The target is a helix-turn-helix domain-containing protein: MTLNDQLRHLPKFLTVREVADFTFCHDRTVRRWIRSGTLSALETPEGLRIPRRELRRFLGLQEAS

The starting antibody Fv, with heavy (HC) and light (LC) chains each numbered sequentially: VH: EVQLVQSGAEVKKPGASVKVSCKASGYTFTEGPMHWVRQAPGQGLEWIGGISIRIDFTVYRRKFQGRVTMTADTSTSTVYMELSSLRSEDTAVYYCARDGRDTDFEVWGQGTLVTVSS VL: DVQVTQSPSSLSASVGDRVTITCRSSQSHLLYDGDNFLSWYLHKPGKAPQLLIYEVSDRASGVPDRFSGSGSGTDFTLTISSLQPEDFATYYCMQSYIMSYTFGQGTKVEIK

A model of the two together, with the target as the first chain:
């Protein structure tokens, strides 16, 4: 099973913690990527949300058909 | 104190499978990924893959893709690595290592020797 | 794919010598600026590897001050300021990249 296939099992919008868990990084690293503009996120009343498509692009993965 | 305790040495024939366990203690098991690294005789360290336990997500080095499976059992705080279709070049000491995320592999298990011989 | 090359492959030194080991990554970080997740490990026969340095230059807990790390971009250095008898070992750098981990081939340090 490819990384793209595994990514499809994630929610369409991820929390900072979920991105950290997926990338093997600390929450503060993910927040730094968002602050620097390297990773795009949506601000919501419940906190930051990262679109799964944005995470795929951030990781340099091709979109699956 | 964080500790990783691995299962004992294994002797296998080519074509068989081996499943090595790594029991964690001293921290919240789902905090941080667990990795597997091996060293064959006369060779360097080689990363095999890792598991992000909280989300049950695995990443494998490409050369092991299709032959390795990593799983976690949160009820026993144990990670497993199963390597199938064993070859003589899979003879190695296999280590589990806890990833502190920003500190990389800060805690290691004691190692498990897997010998593949005819 | 990231490739990591250490230099030298082996060296012999006396107690008290300054030892320098280099690590070169085949590419710089593609996904973020300013962060280098390069670590250094000590590995002795029959023992598990031991983390010495993380994030290029941060010393792991309990690691003596004689160990230091430096570097940026694709070039990194581990320095042992005054080699001790317990420091003979094989040293590995590891470049961690998002979900990708690559060890250098190792540098064996033999104490005369």
């Amino acid at each position: 099973m490819t990384l793209n296939d595994q990514l499809r099992h994630l929610p369409k919008f991820l929390t900072v913690r979920e991105v950290a868990d997926f990338t093997f990084c600390h929450d503060r690293t993910v927040r730094r990527w968002i602050r620097s503009g390297t990773l795009s996120a949506l601000e919501t009343p419940e906190g930051l949300r990262i679109p799964r498509r944005e995470l795929r692009r951030f990781l340099g993965l091709q979109e699956a058909s | 104190e964080v500790q990783l305790v691995q299962s004992g040495a294994e002797v296998k024939k080519p074509g068989a499978s081996v499943k090595v366990s790594c029991k964690a203690s001293g921290y919240t098991f789902t905090e941080g990924p667990m990795h597997w690294v091996r060293q064959a005789p006369g060779q360097g360290l080689e990363w095999i893959g890792g598991i992000s336990i909280r989300i049950d997500f695995t990443v494998y080095r490409r050369k092991f893709q299709g032959r390795v499976t990593m799983t976690a059992d949160t009820s026993t705080s144990t990670v497993y690595m199963e390597l199938s279709s064993l070859r003589s070049e899979d003879t190695a000491v296999y280590y589990c290592a806890r990833d502190g995320r920003d500190t990389d592999f800060e805690v290691w298990g004691q190692g498990t020797l897997v010998t593949v011989s005819s | 794919d990231v490739q990591v090359t250490q230099s030298p492959s082996s060296l012999s030194a006396s107690v008290g010598d300054r030892v320098t080991i280099t690590c070169r990554s085949s590419q710089s970080h593609l996904l973020y600026d300013g962060d280098n997740f390069l670590s250094w490990y000590l590995h002795k026969p029959g023992k598990a590897p031991q983390l010495l340095i993380y994030e290029v230059s941060d010393r792991a807990s309990g690691v003596p001050d004689r160990f230091s790390g430096s570097g940026s971009g694709t070039d990194f250095t581990l320095t042992i300021s005054s080699l001790q008898p317990e420091d003979f070992a094989t040293y590995y750098c590891m470049q961690s990249y998002i979900m990708s981990y690559t060890f250098g081939q190792g540098t064996k340090v033999e104490i005369k």

Every structure and outcome described here is computed rather than measured.

The first step is HC R101D+D102E, and its predicted association with the target is disfavored relative to the starting design. In CDR-H3, HC R101 forms a salt bridge with target D21 and hydrogen bonds to the backbone of target A20 and C25, while HC D102 pairs with target R28. The variant cannot be placed reliably. An acid facing target D21 is a plausible cause, though the edits are not separated.

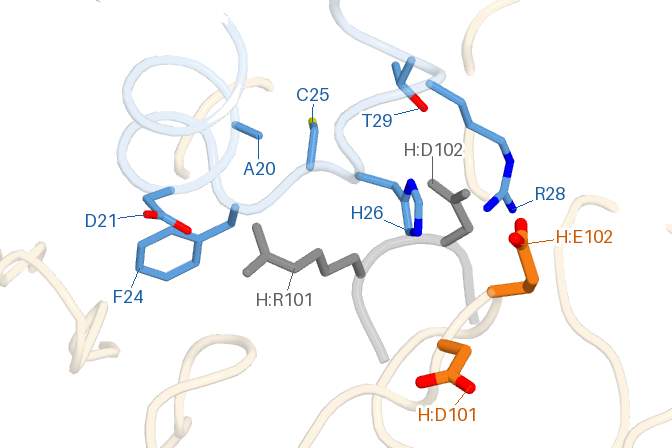
HC R101D+D102E laid onto the earlier pose near target D21, C25 and R28, with old side chains gray, new ones orange and target residues blue. Only one of the repeated predictions is pictured each time, with dashes for its possible hydrogen bonds; the text follows the consensus of the predictions, so the two can differ.

With LC D35K, predicted affinity rises above that of the start. The CDR-L1 aspartate forms a salt bridge with target R32, whereas the lysine finds no lasting partner and LC D33 settles against that arginine instead. Some contacts elsewhere are lost, so the contacts do not readily explain the gain. This becomes the best design so far.

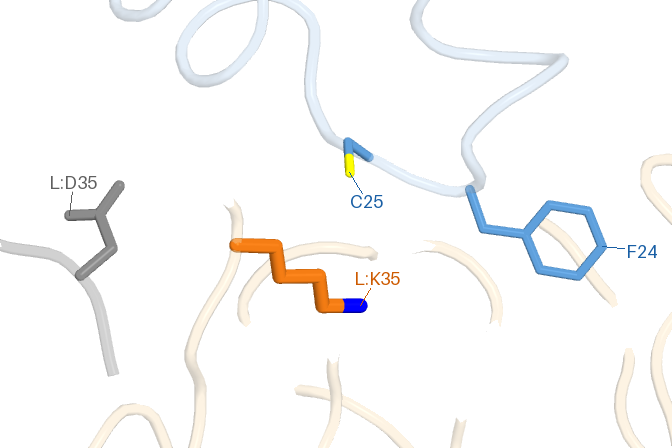
LC D35K, with the old binder laid onto the new pose and target F24 and C25 drawn.

The HC E31Q variant is dropped, as it is predicted to bind worse than the best design so far. The CDR-H1 glutamate pairs with target R17, but the glutamine holds no stable contact. Since the side chains are similar in size, the missing charge is the likely cost.

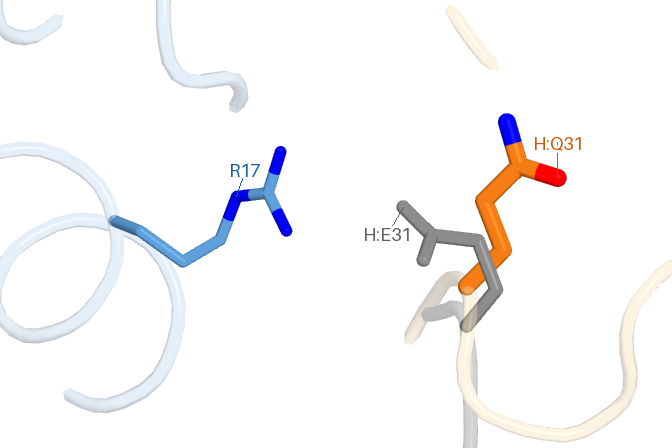
HC E31Q beside target R17.

For the binder carrying HC G50Y+F57N and LC Y32A, modelled association is strongly disfavored, and the edits are discarded. HC F57 in CDR-H2 lies against target L3, Q6, F22 and F24, HC G50 grazes target F24, and LC Y32 rests on target T38. No dependable pose emerges for the variant. Asparagine would cover that largely hydrophobic patch poorly, and tyrosine in place of glycine may crowd it, but no edit can be singled out.

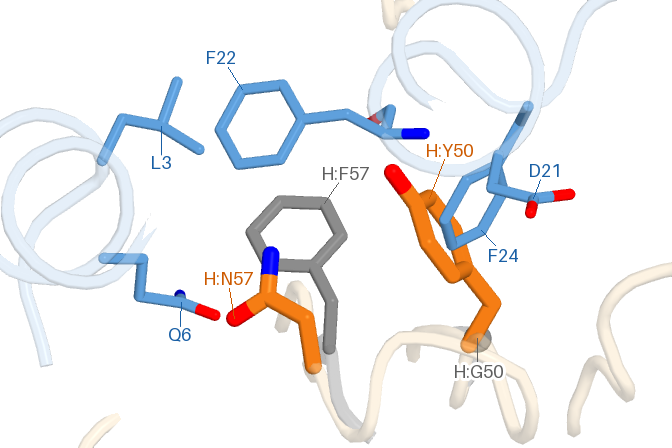
HC G50Y+F57N laid onto the earlier pose, with target L3, Q6, F22 and F24.

Combining HC S52L with LC L31I sends predicted affinity far below the best design so far. HC S52 hydrogen bonds to the backbone of target D21 and sits against target F24, while LC L31 has no persistent contact. Leucine cannot make the serine's hydrogen bond, but with paired edits and no trustworthy model of the complex, the cause stays open.

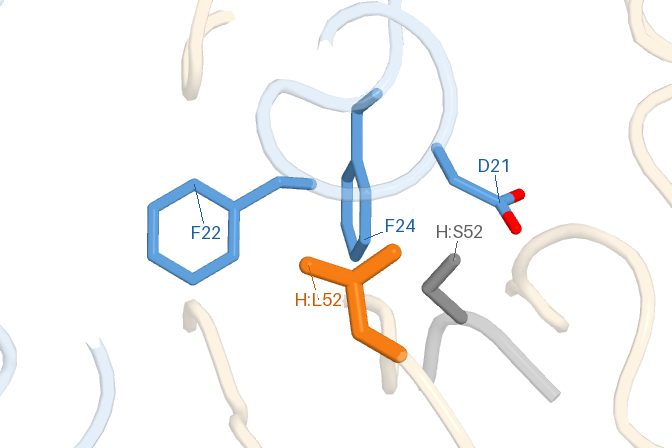
HC S52L near target D21, F22 and F24.

HC D99L is set aside, with weaker binding expected. The CDR-H3 aspartate only brushes target F24, and the leucine does little more, skimming target F24 and C25. LC Y101 gains a hydrogen bond to the backbone of target F24, while HC T58 loses its backbone bond to target Q6. The added hydrophobic surface seems to find little to cover.

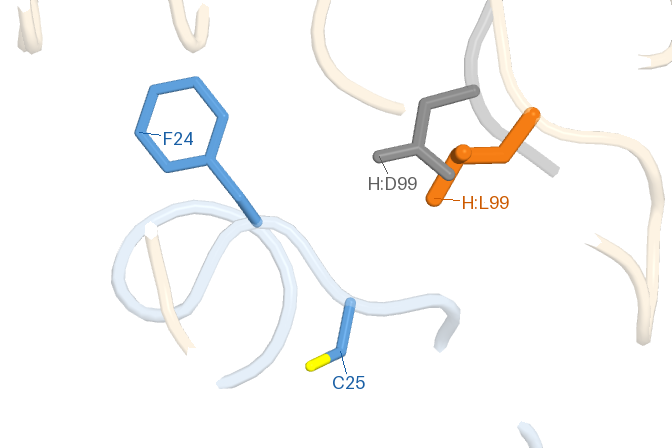
HC D99L, with the old binder laid onto the new pose beside target F24 and C25.

With HC D102Y, computed association is on par with the best design so far. The aspartate's salt bridge to target R28 gives way to tyrosine packing against target F24, C25 and H26. Aromatic contact apparently makes up for the lost charge pair without surpassing it, so the aspartate stays.

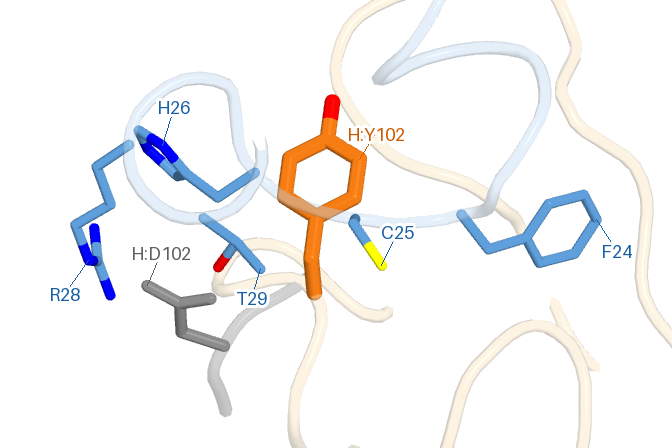
HC D102Y among target F24, C25, H26 and R28.

The predicted affinity of the variant with HC P33K and LC F37Q rises far above the best design so far. In CDR-H1, the lysine keeps the proline's contact with target F24 and also reaches target D21, whose charge it complements. In CDR-L1, the phenylalanine hardly meets target T29, whereas the glutamine lies against target C25 and H26 and hydrogen bonds to target T29 and the H26 backbone. HC R101 also gains contacts with target R17 and D27. Better polar matching around this target loop may explain the gain, though neither edit is isolated. Both are carried forward.

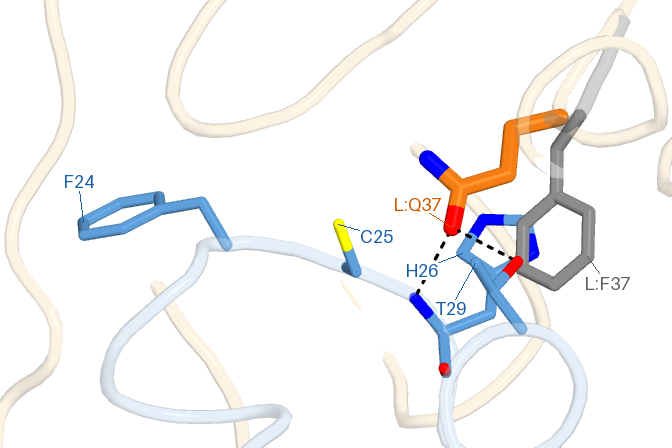
LC F37Q, with the old binder laid onto the new pose near target C25, H26 and T29.

The variant with HC G32Y+R54S and LC Y32I is a keeper, predicted to bind better still. HC R54 pairs with target D21 but also sits near the like charge of target R17. Serine holds target D21 through a hydrogen bond, and the HC E31 backbone gains a bond to target R17. Position 32 makes no sustained target contact in either chain, before or after. Relief of charge repulsion is a reasonable reading, but the credit belongs to the set, which goes forward whole.

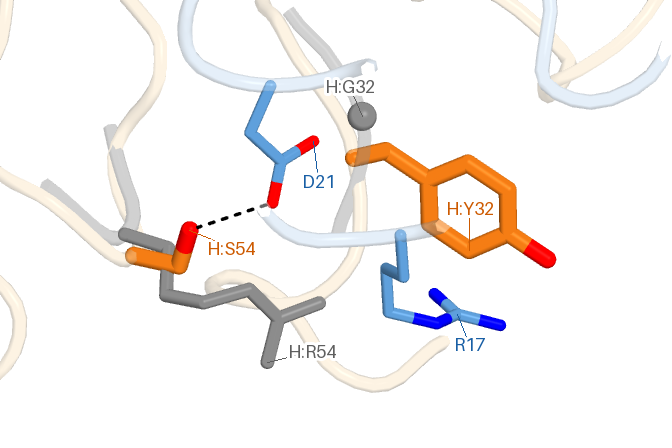
HC G32Y+R54S with target R17 and D21.

For the binder carrying HC D104N, predicted association is disfavored relative to the best design so far. The CDR-H3 aspartate lies against target H26 and hydrogen bonds to it, while the asparagine scarcely reaches it. HC D99 picks up a bond to that histidine, but hydrogen bonds to target R17 are lost. The carboxylate appears to suit this site better than a neutral amide, and it is retained.

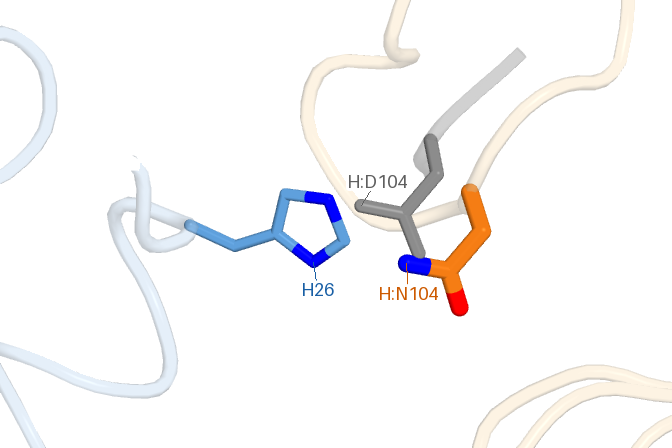
HC D104N beside target H26.

The LC N36Y variant's computed affinity stays about level, and the edit is not adopted. The asparagine rests against target R32, whereas the tyrosine has no regular partner. LC L31 and I32 gain contacts with target T29 and S36 respectively, while LC Y97 loses its hydrogen bond to target W33. These shifts may simply cancel.

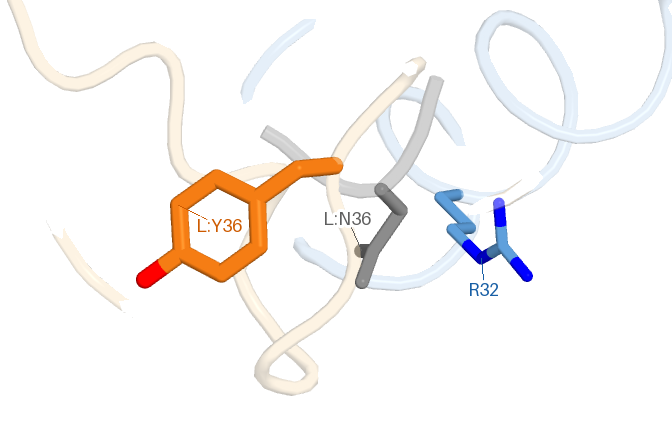
LC N36Y beside target R32.

The step combining HC T103A with LC N36Y+E55Q is a drop, with much weaker binding predicted. LC E55 in CDR-L2 forms salt bridges with target R28 and R32 and hydrogen bonds to target H26. Glutamine keeps only a hydrogen bond and packing with target R28. LC Y36 again lacks a partner, HC A103 bonds to target H26 through its backbone, and HC R101 loses its bridge to target D21. Since LC N36Y alone is neutral, suspicion falls on the lost charge, although HC T103A or the combination could contribute.

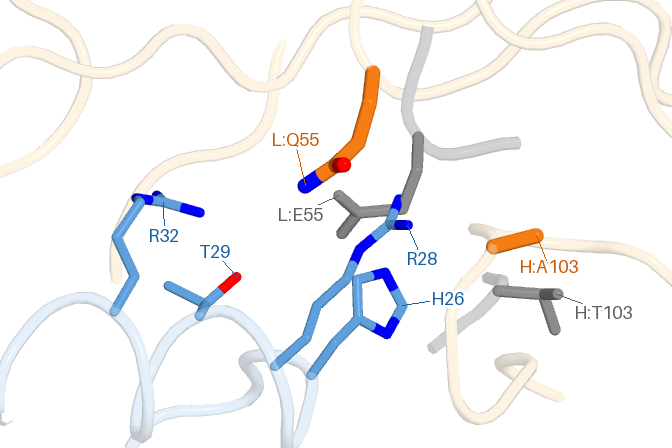
LC E55Q and HC T103A with target H26, R28, T29 and R32.

With HC T103Y and LC Q37Y, modelled association is less favorable than for the best design so far, and neither edit is kept. LC Y37 touches target T29 and hydrogen bonds to target R32, but gives up the glutamine's hold on target C25 and H26. HC Y103 gains a backbone bond to target H26, while HC D102 loses its bridge to target R28. A ring at LC 37 may fit this loop less well than an amide, though that position never changes alone.

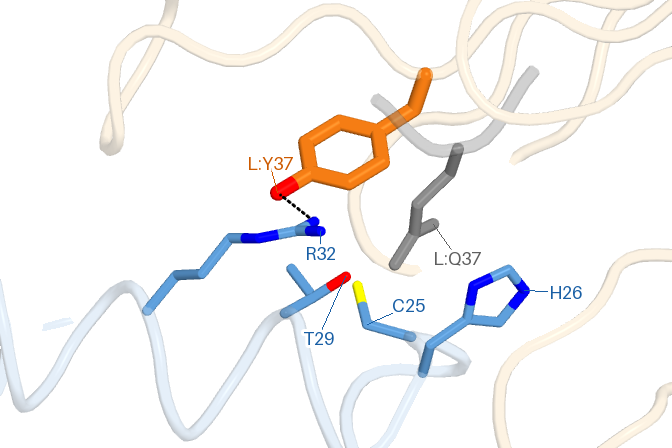
LC Q37Y with target C25, H26, T29 and R32.

HC S52L on its own brings no predicted gain or loss, so the serine remains. Leucine still lies against target D21 and F24, although the hydrogen bonds from HC S52 and S54 to target D21 disappear. The serine's bond thus looks dispensable here. The earlier large loss with this edit may reflect LC L31I, the pairing, or the different surrounding sequence.

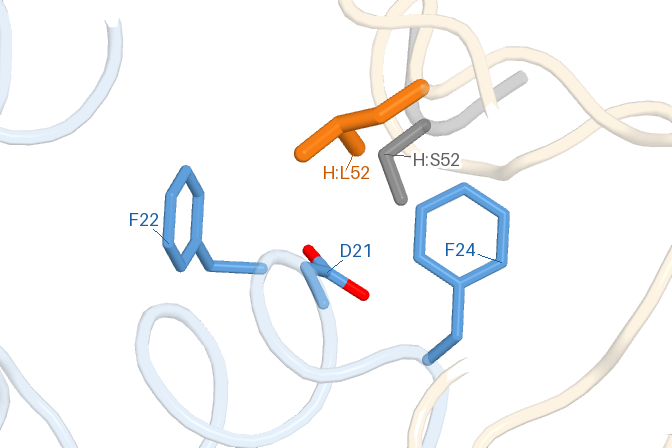
HC S52L with target D21, F22 and F24.

For the binder carrying LC I98V, predicted association matches the best design so far, and isoleucine is retained. Either side chain in this CDR-L3 position covers target C25 and W33, with valine touching target T23 in place of L59. This hydrophobic patch seems to accept a slightly smaller branched residue.

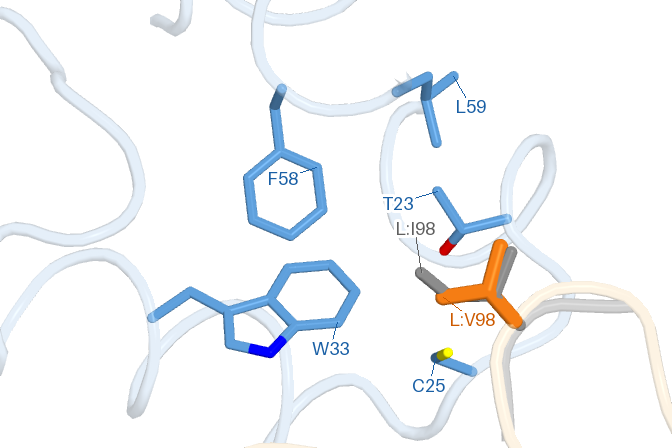
LC I98V among target T23, C25, W33 and L59.

The HC V59M+R101Y+D104N variant's expected affinity sinks far below the best design so far. Methionine meets target F24 much as valine does. HC Y101 merely leans on target R17, forfeiting the arginine's salt bridges to target D21 and D27 and its backbone bonds. HC N104 again loosens from target H26, and HC D102 loses its bridge to target R28. HC D104N is already unfavorable alone, and removing the arginine plausibly deepens the loss.

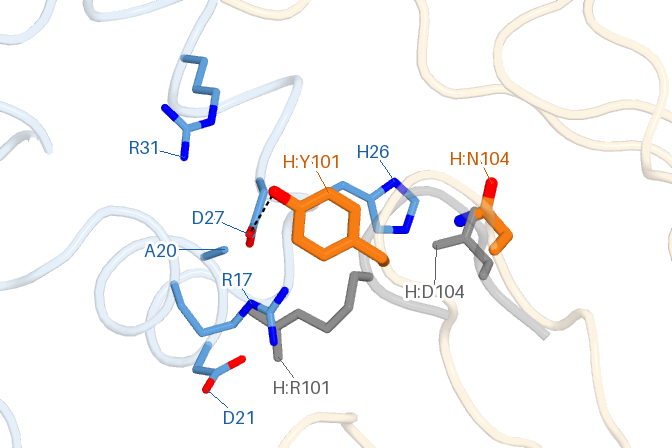
HC R101Y+D104N with target R17, D21, H26 and D27.

With HC I51N+S52T+D104K, predicted affinity also falls steeply, and the edits are rejected. Beforehand, HC I51 is at the fringe of target F24, HC S52 contacts target D21 and F24, and HC D104 bonds to target H26. The variant's placement is too uncertain to interpret. Charge reversal at HC 104 is a likely contributor, given the cost of neutralizing it, but the CDR-H2 edits may matter too.

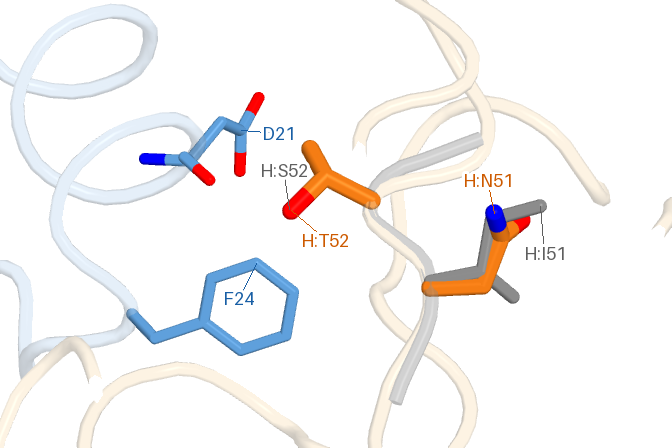
HC I51N+S52T laid onto the earlier pose near target D21 and F24.

The best design overall carries HC G32Y+P33K+R54S and LC Y32I+D35K+F37Q, and is predicted to bind far better than the start, with a confidently modelled interface: VH: EVQLVQSGAEVKKPGASVKVSCKASGYTFTEYKMHWVRQAPGQGLEWIGGISISIDFTVYRRKFQGRVTMTADTSTSTVYMELSSLRSEDTAVYYCARDGRDTDFEVWGQGTLVTVSS VL: DVQVTQSPSSLSASVGDRVTITCRSSQSHLLIDGKNQLSWYLHKPGKAPQLLIYEVSDRASGVPDRFSGSGSGTDFTLTISSLQPEDFATYYCMQSYIMSYTFGQGTKVEIK

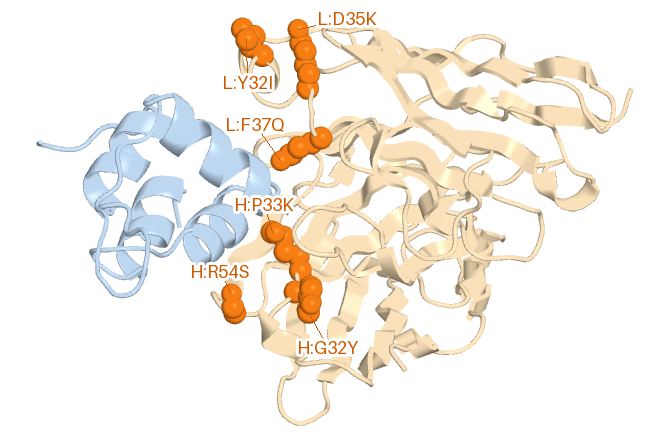
The whole final complex, with the target pale blue, the binder pale orange and side chains that differ from the start as orange spheres.

The predictions favor a binder that surrounds the target's F24–H26 loop and matches the charges on its flanking helices. Target F24 is enclosed by HC K33, H35, F57 and V59 and LC Y101. Aromatic or aliphatic side chains suit the neighboring surface, with HC I55, HC F57 and LC M99 on target F22, and LC Y97 and I98 on target W33.

On the polar side, the models favor positive residues at HC 33 and 101 for target D21, with HC R101 also reaching target D27, and a small neutral hydrogen bond donor at HC 54. Acids are preferred at HC 31 near target R17, at HC 104 against target H26, and at LC 55 facing target R28 and R32. Glutamine at LC 37 suits target T29 and the H26 backbone. Of these preferences, only those at HC 31 and 104 rest on single edits.

The predictions argue against neutralizing those acids, placing leucine at HC 99 and, less certainly, replacing HC R101 or F57. HC S52L, HC D102Y, LC N36Y and LC I98V are each tolerated alone without benefit. A modelled salt bridge is not always worth preserving: at LC 35, a lysine with no lasting target contact is favored over an aspartate paired with target R32.